Biochemist: The target is a putative endonuclease SegE-like GIY-YIG domain-containing protein from unclassified Kyanoviridae.

Target sequence: MWTFNGKIFDEVDKKYEGFVYLITNQENGMRYVGKKHFWERRKNPKTGRRQTKESDWRNYFGSCDDLKEDVKNLGKEKFKREILYLCPHKKSMSYYETYEQFNRNVLLDETYYNTNIEGKFYSSEVDRIYNLVTEASNPLKRGPH

Starting minibinder sequence: NKEILEMVEKELKKMVKSILEQIKKEDDGGNDEEVKEMIKTLKEVMDNFIEEVLAKVEERLKQ

In silico complex, binder last:
Amino acid sequence: MWTFNGKIFDEVDKKYEGFVYLITNQENGMRYVGKKHFWERRKNPKTGRRQTKESDWRNYFGSCDDLKEDVKNLGKEKFKREILYLCPHKKSMSYYETYEQFNRNVLLDETYYNTNIEGKFYSSEVDRIYNLVTEASNPLKRGPH
Amino acid sequence: NKEILEMVEKELKKMVKSILEQIKKEDDGGNDEEVKEMIKTLKEVMDNFIEEVLAKVEERLKQ
């Protein structure tokens, strides 16, 4: 079950577009910050009108491959799912997700599953910076870490 | 060491700038003043992140 402010969250108001969340693997303390839409919108091919229906948010455990693998191996009951923000529109979802990801240092903190922010800033780029600096600061070392 | 820190800071600022531009482009139902405050606050946490990376880089350069 999703929780919000420590309470079970199982009813959604149409005024919210989606939410920003924290998933915690209670076996090892690993965490994941993400966002999820409450609604799916697509054009009805027969009528040309837009249709809105609930997404799979009630059973959603994130999109990260490593997180999905751990959910499969450990079971859903080992994972805590918390809503951090209920968001009225797409921009607030992107804003709060990015805010939380930077504020929690998810690209630096190895206890987060997150590997990127907005598909534009990757943890591998931070690793590259550290490796280059390590090589520059230790002339006795040869080649990459 | 100052040159290395400046290069890293410049690269980090390039990376976070592209994220800010993407969020600015998203169409929404918010007003201009709300959007301005969101961008300001987001830039503050991005600057704090950059400062933390730079502090770790500086510490490694001392070793």

Structural biologist: All the structures and binding effects I describe are computed predictions, not laboratory measurements.

Biochemist: Briefly, what does the binder edit K56→R do for binding?

Structural biologist: It improves predicted binding. The lysine rests against target Y130, while arginine keeps that contact and also reaches target L108, as binder E52 now does too. Arginine's broad, flat tip probably covers this patch better. This mutant becomes the baseline, the design that further edits build on.

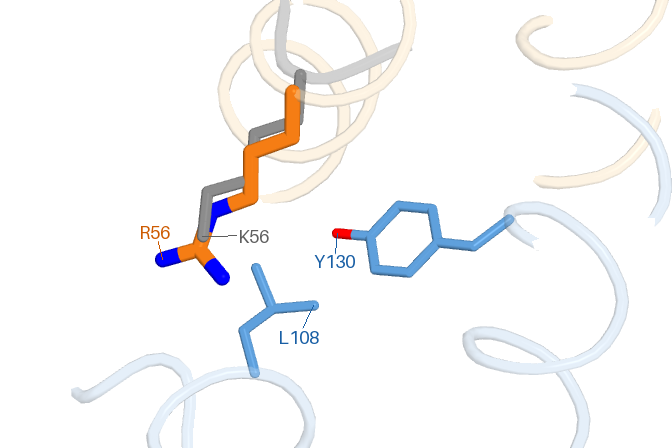
K56→R beside target L108 and Y130, with the old side chain gray, the new one orange and target residues blue. Dashes in these pictures mark polar contacts in a single prediction; a bond that most other predictions lack is treated as absent in the text.

Biochemist: How's binding affected by M46→Q together with F49→L?

Structural biologist: Very negatively, in the prediction, so the baseline stays. Binder position 46 still meets target F102, and 49 still meets target F102, L108 and F121. A polar amide and a smaller, nonaromatic side chain may both suit that greasy surface less well, but this mutant can't separate their effects.

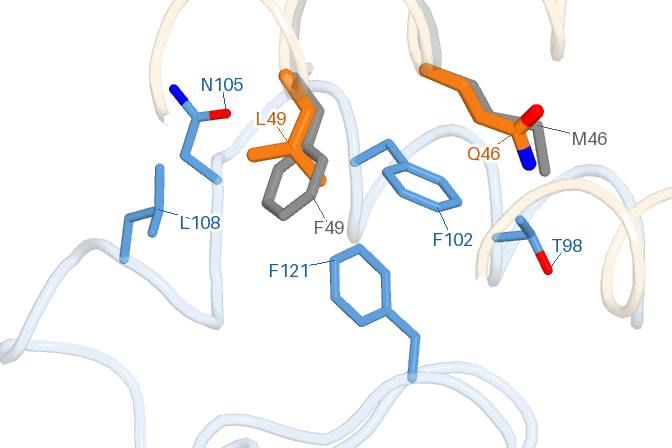
M46→Q and F49→L among target T98, F102, N105, L108 and F121.

Biochemist: Should I prioritize V57→L when choosing which binders to make?

Structural biologist: No, deprioritize it; predicted binding falls. Leucine lies against target Y130 and V133, just as valine does, so the contacts don't explain the loss. Perhaps the larger side chain fits awkwardly.

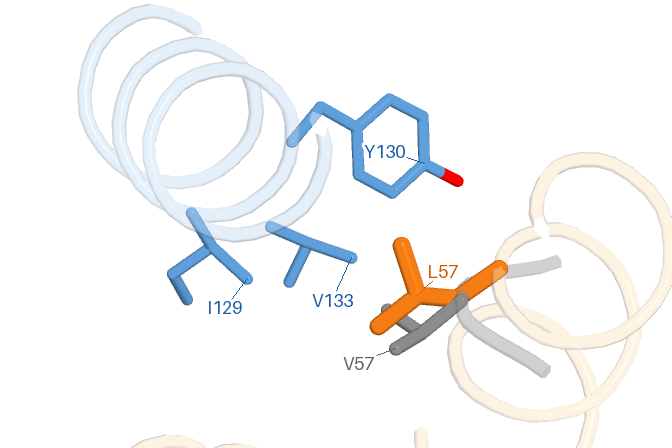
V57→L near target I129, Y130 and V133.

Biochemist: In short, what do F49→Y and L61→M do together?

Structural biologist: They improve modelled binding, and both join R56 in the baseline. Y49 retains target F102, L108 and F121 and adds L107, while M61 adds target Y130 to its contact with V133. The binder's first helix also adjusts: I4 and L5 reach target V133 and M15 reaches target K120, while V16 and I19 leave target F102. Wider packing may explain the gain, though neither edit can be credited alone.

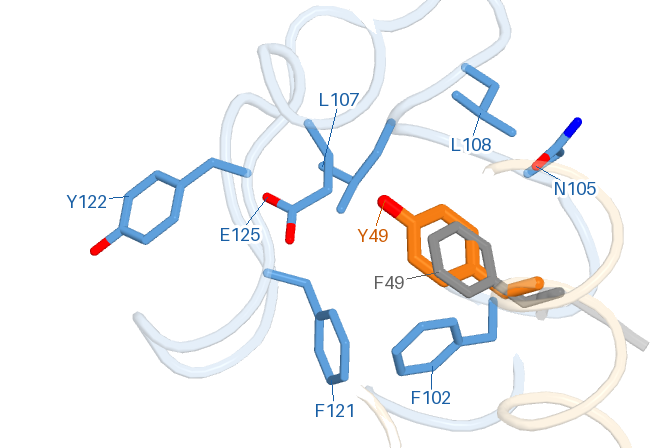
F49→Y with target residues including F102, L107, L108 and F121.

Biochemist: How does V53→W affect binding?

Structural biologist: It is predicted to weaken it sharply. V53, on the binder's second helix, sits against target L108. Tryptophan also reaches target V126, but contacts shift elsewhere, with binder L5 losing target V133 and binder M15 losing target K120. I suspect the bulky ring disturbs how the binder sits. Valine stays.

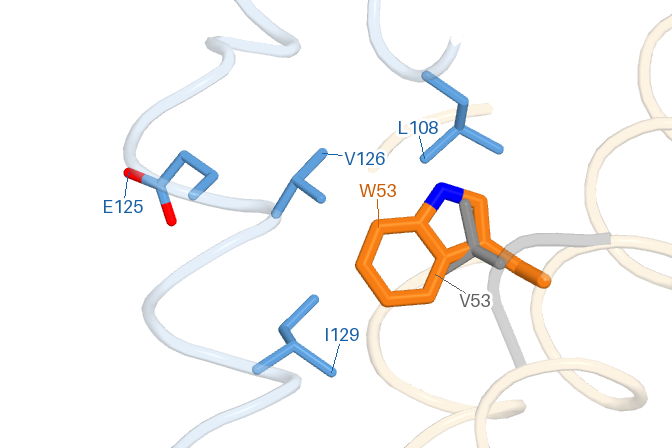
V53→W alongside target L108, E125, V126 and I129.

Biochemist: Is M46→Q on its own worth prioritizing?

Structural biologist: No, expected binding falls steeply. Glutamine touches target F102 as methionine does, but binder Y49 loses target L107, among other shifts. An amide is probably a poor substitute for an oily side chain against that ring. This edit is enough to hurt the current baseline, which leaves the separate effect of F49→L unknown.

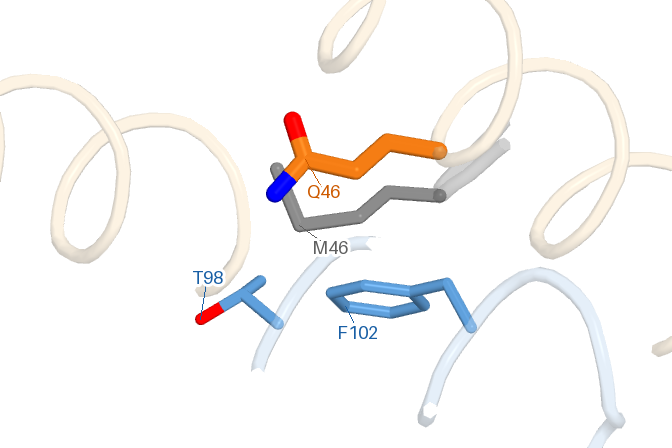
M46→Q next to target T98 and F102.

Biochemist: Briefly: V57→A and binding?

Structural biologist: It greatly impairs predicted binding. In this baseline the valine nestles against target V126 and I129, whereas alanine meets Y130 and V133 instead. Since the larger leucine also fares worse, on an earlier baseline, the site seems to prefer valine's size and shape, and valine remains.

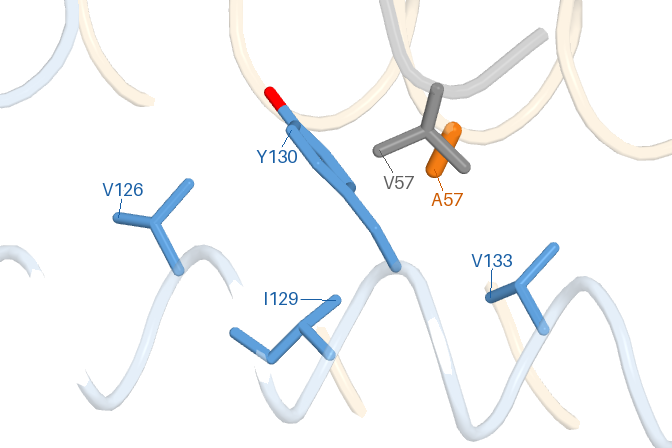
V57→A among target V126, I129, Y130 and V133.

Biochemist: How's binding affected by M15→R?

Structural biologist: Very negatively, by the prediction. Binder M15 lies against target K120 and F121. With arginine, the binder can't be placed reliably, so I have no new contacts to describe. A positive charge may be unwelcome between a lysine and an aromatic ring. The baseline keeps methionine.

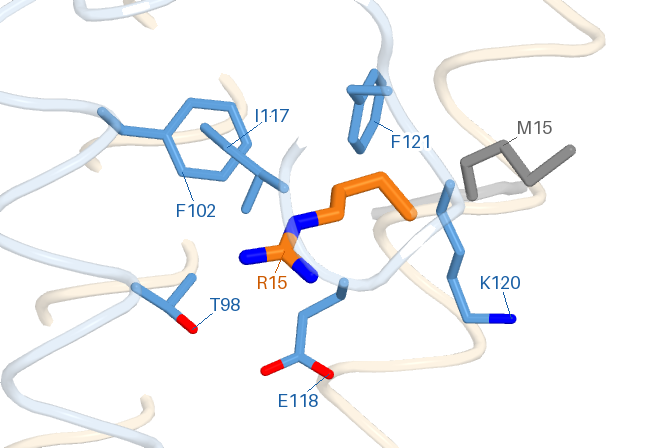
M15→R overlaid on the baseline's pose, near target residues including E118, K120 and F121.

Biochemist: Should L12→R go high on my list?

Structural biologist: No, move it down; computed binding falls. The leucine touches target F121. Arginine preserves that, hydrogen-bonds to the backbone of target K120 and forms a salt bridge with target E125. Those bonds look attractive, but they may not repay the cost of pulling a charged group away from water.

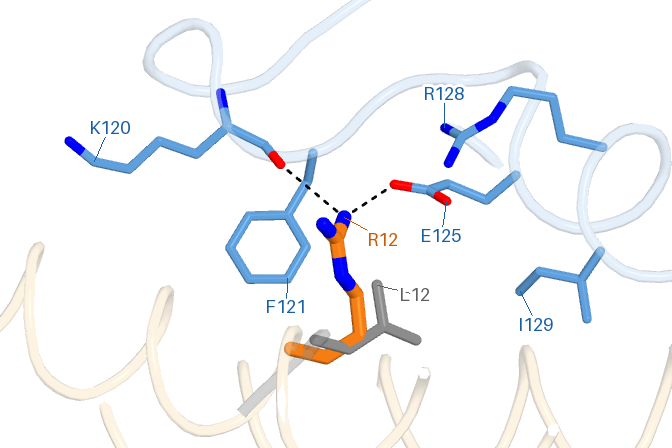
L12→R with target K120, F121, E125, R128 and I129.

Biochemist: In brief, what do I19→V and M61→R do as a pair?

Structural biologist: They have essentially no predicted effect, and neither is kept. At binder position 19, valine holds on to target E118 but gives up K120 and F121. R61 touches target Y130 and V133 as methionine does, while binder I4 loses V133. Both positions may be tolerant, or the edits may offset each other.

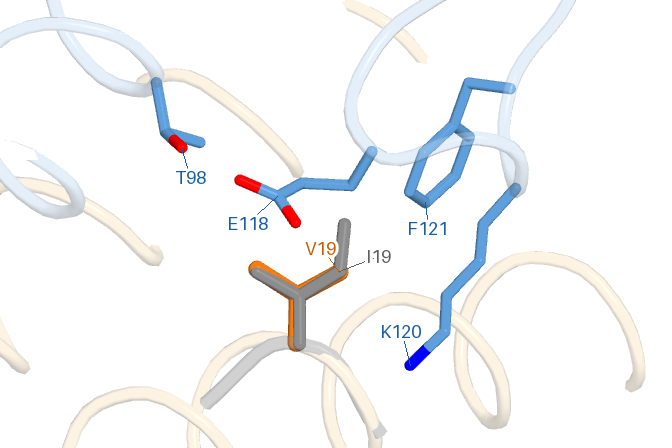
I19→V near target T98, E118, K120 and F121.

Biochemist: How is binding affected by T41→S?

Structural biologist: It isn't, really, in the model. Serine keeps the threonine's contact with target Y99 and adds a hydrogen bond to target Y95. That bond may merely replace one with water. The baseline retains T41.

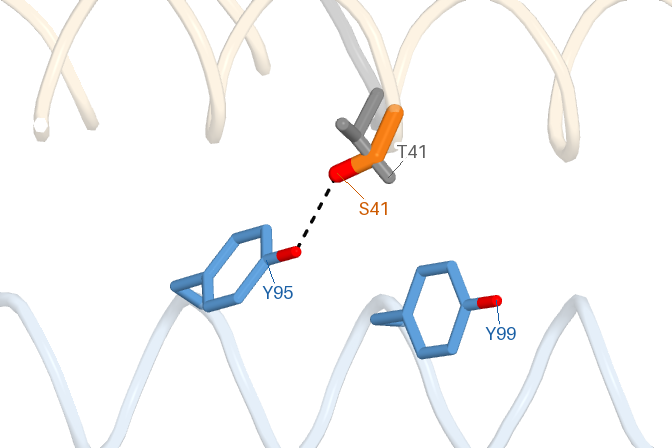
T41→S beside target Y95 and Y99.

Biochemist: Would you prioritize a binder with E52→F?

Structural biologist: No, predicted binding drops a long way. The glutamate leans on target L108, and the mutant has no trustworthy bound arrangement, so contacts can't tell us why. A ring beside a leucine sounds reasonable, but it may be too bulky here.

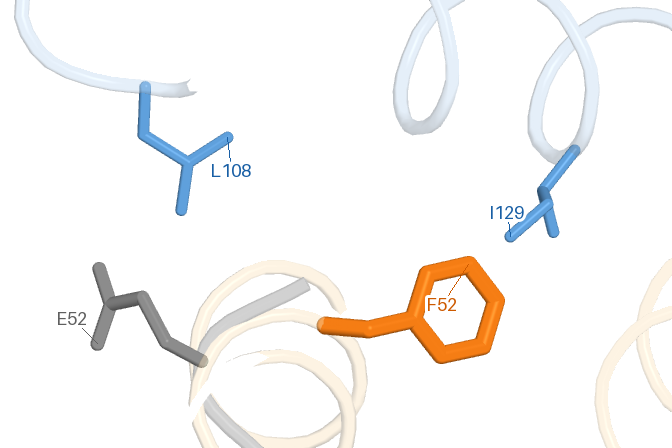
E52→F superimposed on the baseline's pose, with target L108 and I129.

Biochemist: Briefly, what about I4→Y with L5→F?

Structural biologist: They severely impair modelled binding and are dropped. Early in the binder's first helix, I4 touches target L132, V133 and A136, and L5 touches target V133. With both rings present, the binder's placement becomes uncertain. They may crowd the target helix, though I can't say whether one or both are responsible.

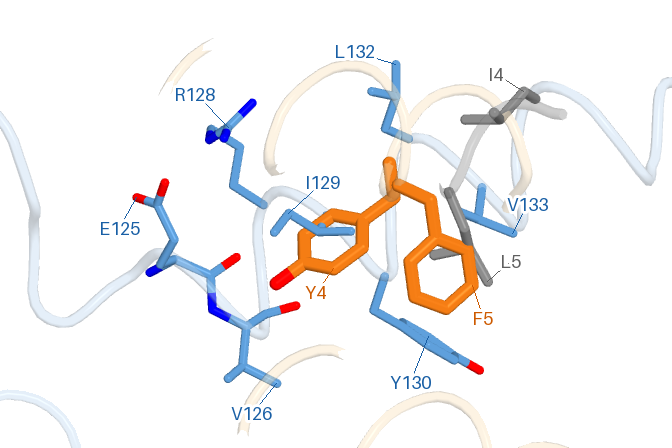
I4→Y and L5→F laid onto the baseline's pose, near target residues including I129, L132 and V133.

Biochemist: How does binding respond to L12→A?

Structural biologist: Very poorly, according to the prediction. Alanine loses the leucine's contact with target F121 and finds no consistent partner, and binder Y49 slips off target L107. Taken with the arginine mutant, this suggests position 12 needs both reach and hydrophobicity. Leucine stays.

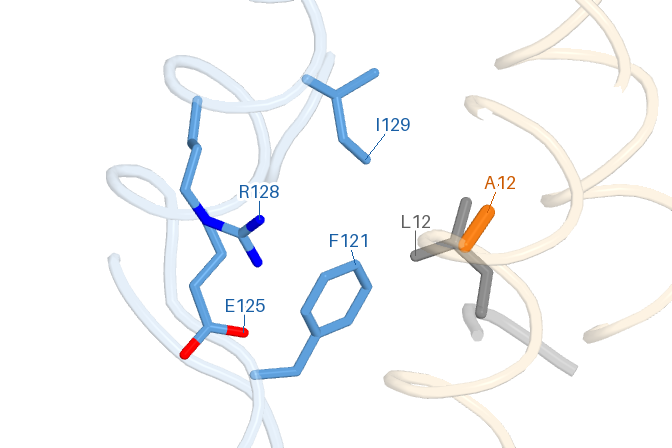
L12→A with target F121, E125, R128 and I129.

Biochemist: Should I prioritize V35→T?

Structural biologist: Yes, prioritize it; predicted binding rises. The valine, on the binder's second helix, simply rests against target K91, whereas threonine hydrogen-bonds to it. Binder T41 also picks up target Y95. Threonine probably helps by offering the lysine a polar partner with almost no change in shape. T35 enters the baseline.

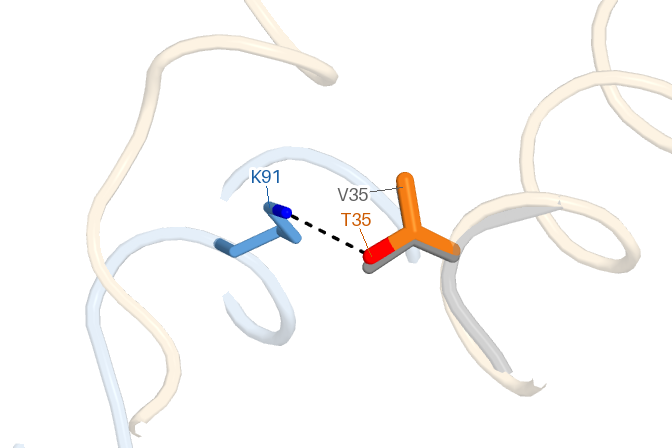
V35→T next to target K91.

Biochemist: What's the short answer on E26→M?

Structural biologist: No real effect on computed binding. In the binder's loop, E26 touches target K90 and K91 and hydrogen-bonds to target S94. Methionine lies against K91 and S94, bonding to K91 through its own backbone, and binder Q22 and D28 gain hydrogen bonds to the target. The gains and losses seem to balance, and the edit isn't adopted.

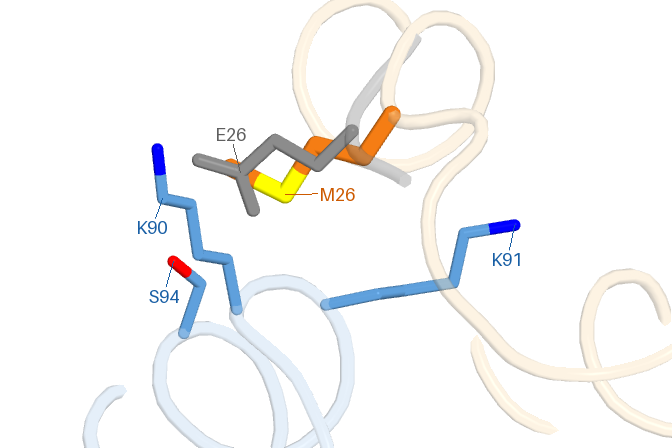
E26→M beside target K90, K91 and S94.

Biochemist: How's binding affected by N1→E?

Structural biologist: Hardly at all, as predicted here. The asparagine touches target V133 and hydrogen-bonds to target S137, while glutamate only grazes them. Binder D28 gains a backbone hydrogen bond to target H89. That may compensate, or the chain's tip may contribute little. N1 remains.

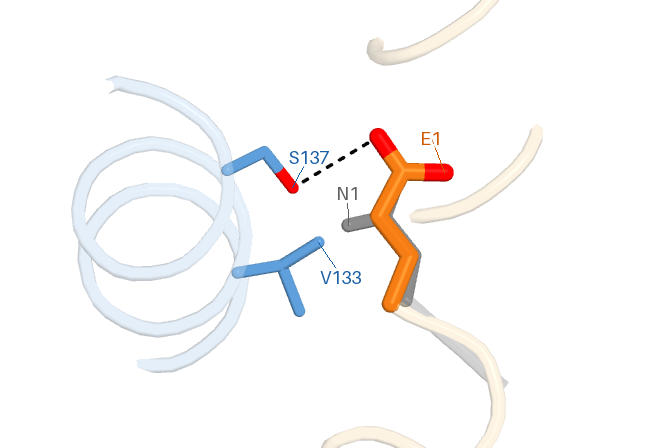
N1→E near target V133 and S137.

Biochemist: Do S18→E and G30→V together deserve priority?

Structural biologist: Not particularly; expected binding is about the same, so neither carries forward. Binder position 18 trades a hydrogen bond with target K120 for a salt bridge. In the loop, V30 reaches target H89 and K91, where glycine has no lasting contact. These additions may be too exposed to water to matter much.

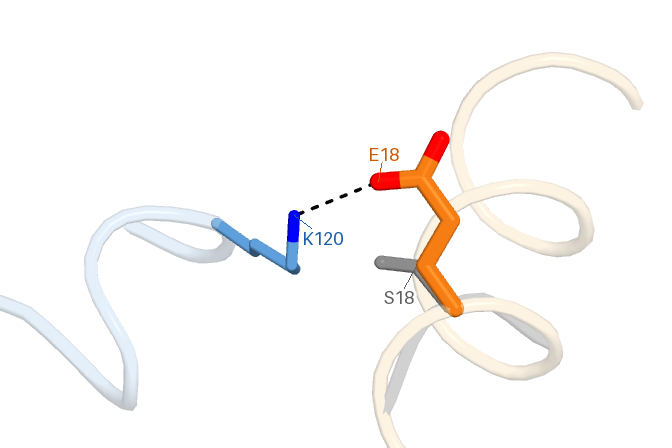
S18→E beside target K120.

Biochemist: Which design comes out best overall?

Structural biologist: The one carrying V35→T, F49→Y, K56→R and L61→M. Its predicted binding is far better than the starting design's, and its interface is modelled with confidence.

Final sequence: NKEILEMVEKELKKMVKSILEQIKKEDDGGNDEETKEMIKTLKEVMDNYIEEVLARVEERMKQ

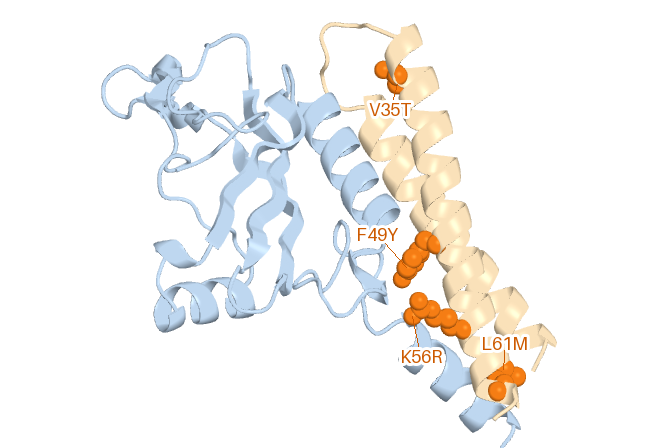
The whole final complex, with the target pale blue, the binder pale orange and side chains that differ from the start as orange spheres.

Biochemist: So what does this target want from a binder?

Structural biologist: The predictions favor closely fitted hydrophobic side chains over target F102, L108, F121, V126 and I129. On the binder's first helix, that means leucine at 12 and methionine at 15. On the second, it means methionine at 46, valine at 53 and 57, and probably an aromatic ring at 49, where tyrosine does well in combination with M61. Binder M38, L42 and V45 cover target Y95 and Y99, though no mutant tests them.

Around that core, the predictions favor arginine at binder position 56, against target L108, and threonine at 35, bonding to target K91. They disfavor arginine at binder positions 12 or 15, glutamine at 46, alanine at 12 or 57, leucine at 57, and large rings at 52, at 53, or at 4 and 5 together. Extra hydrogen bonds and salt bridges often bring no predicted gain, so preserve the fit of the hydrophobic core first.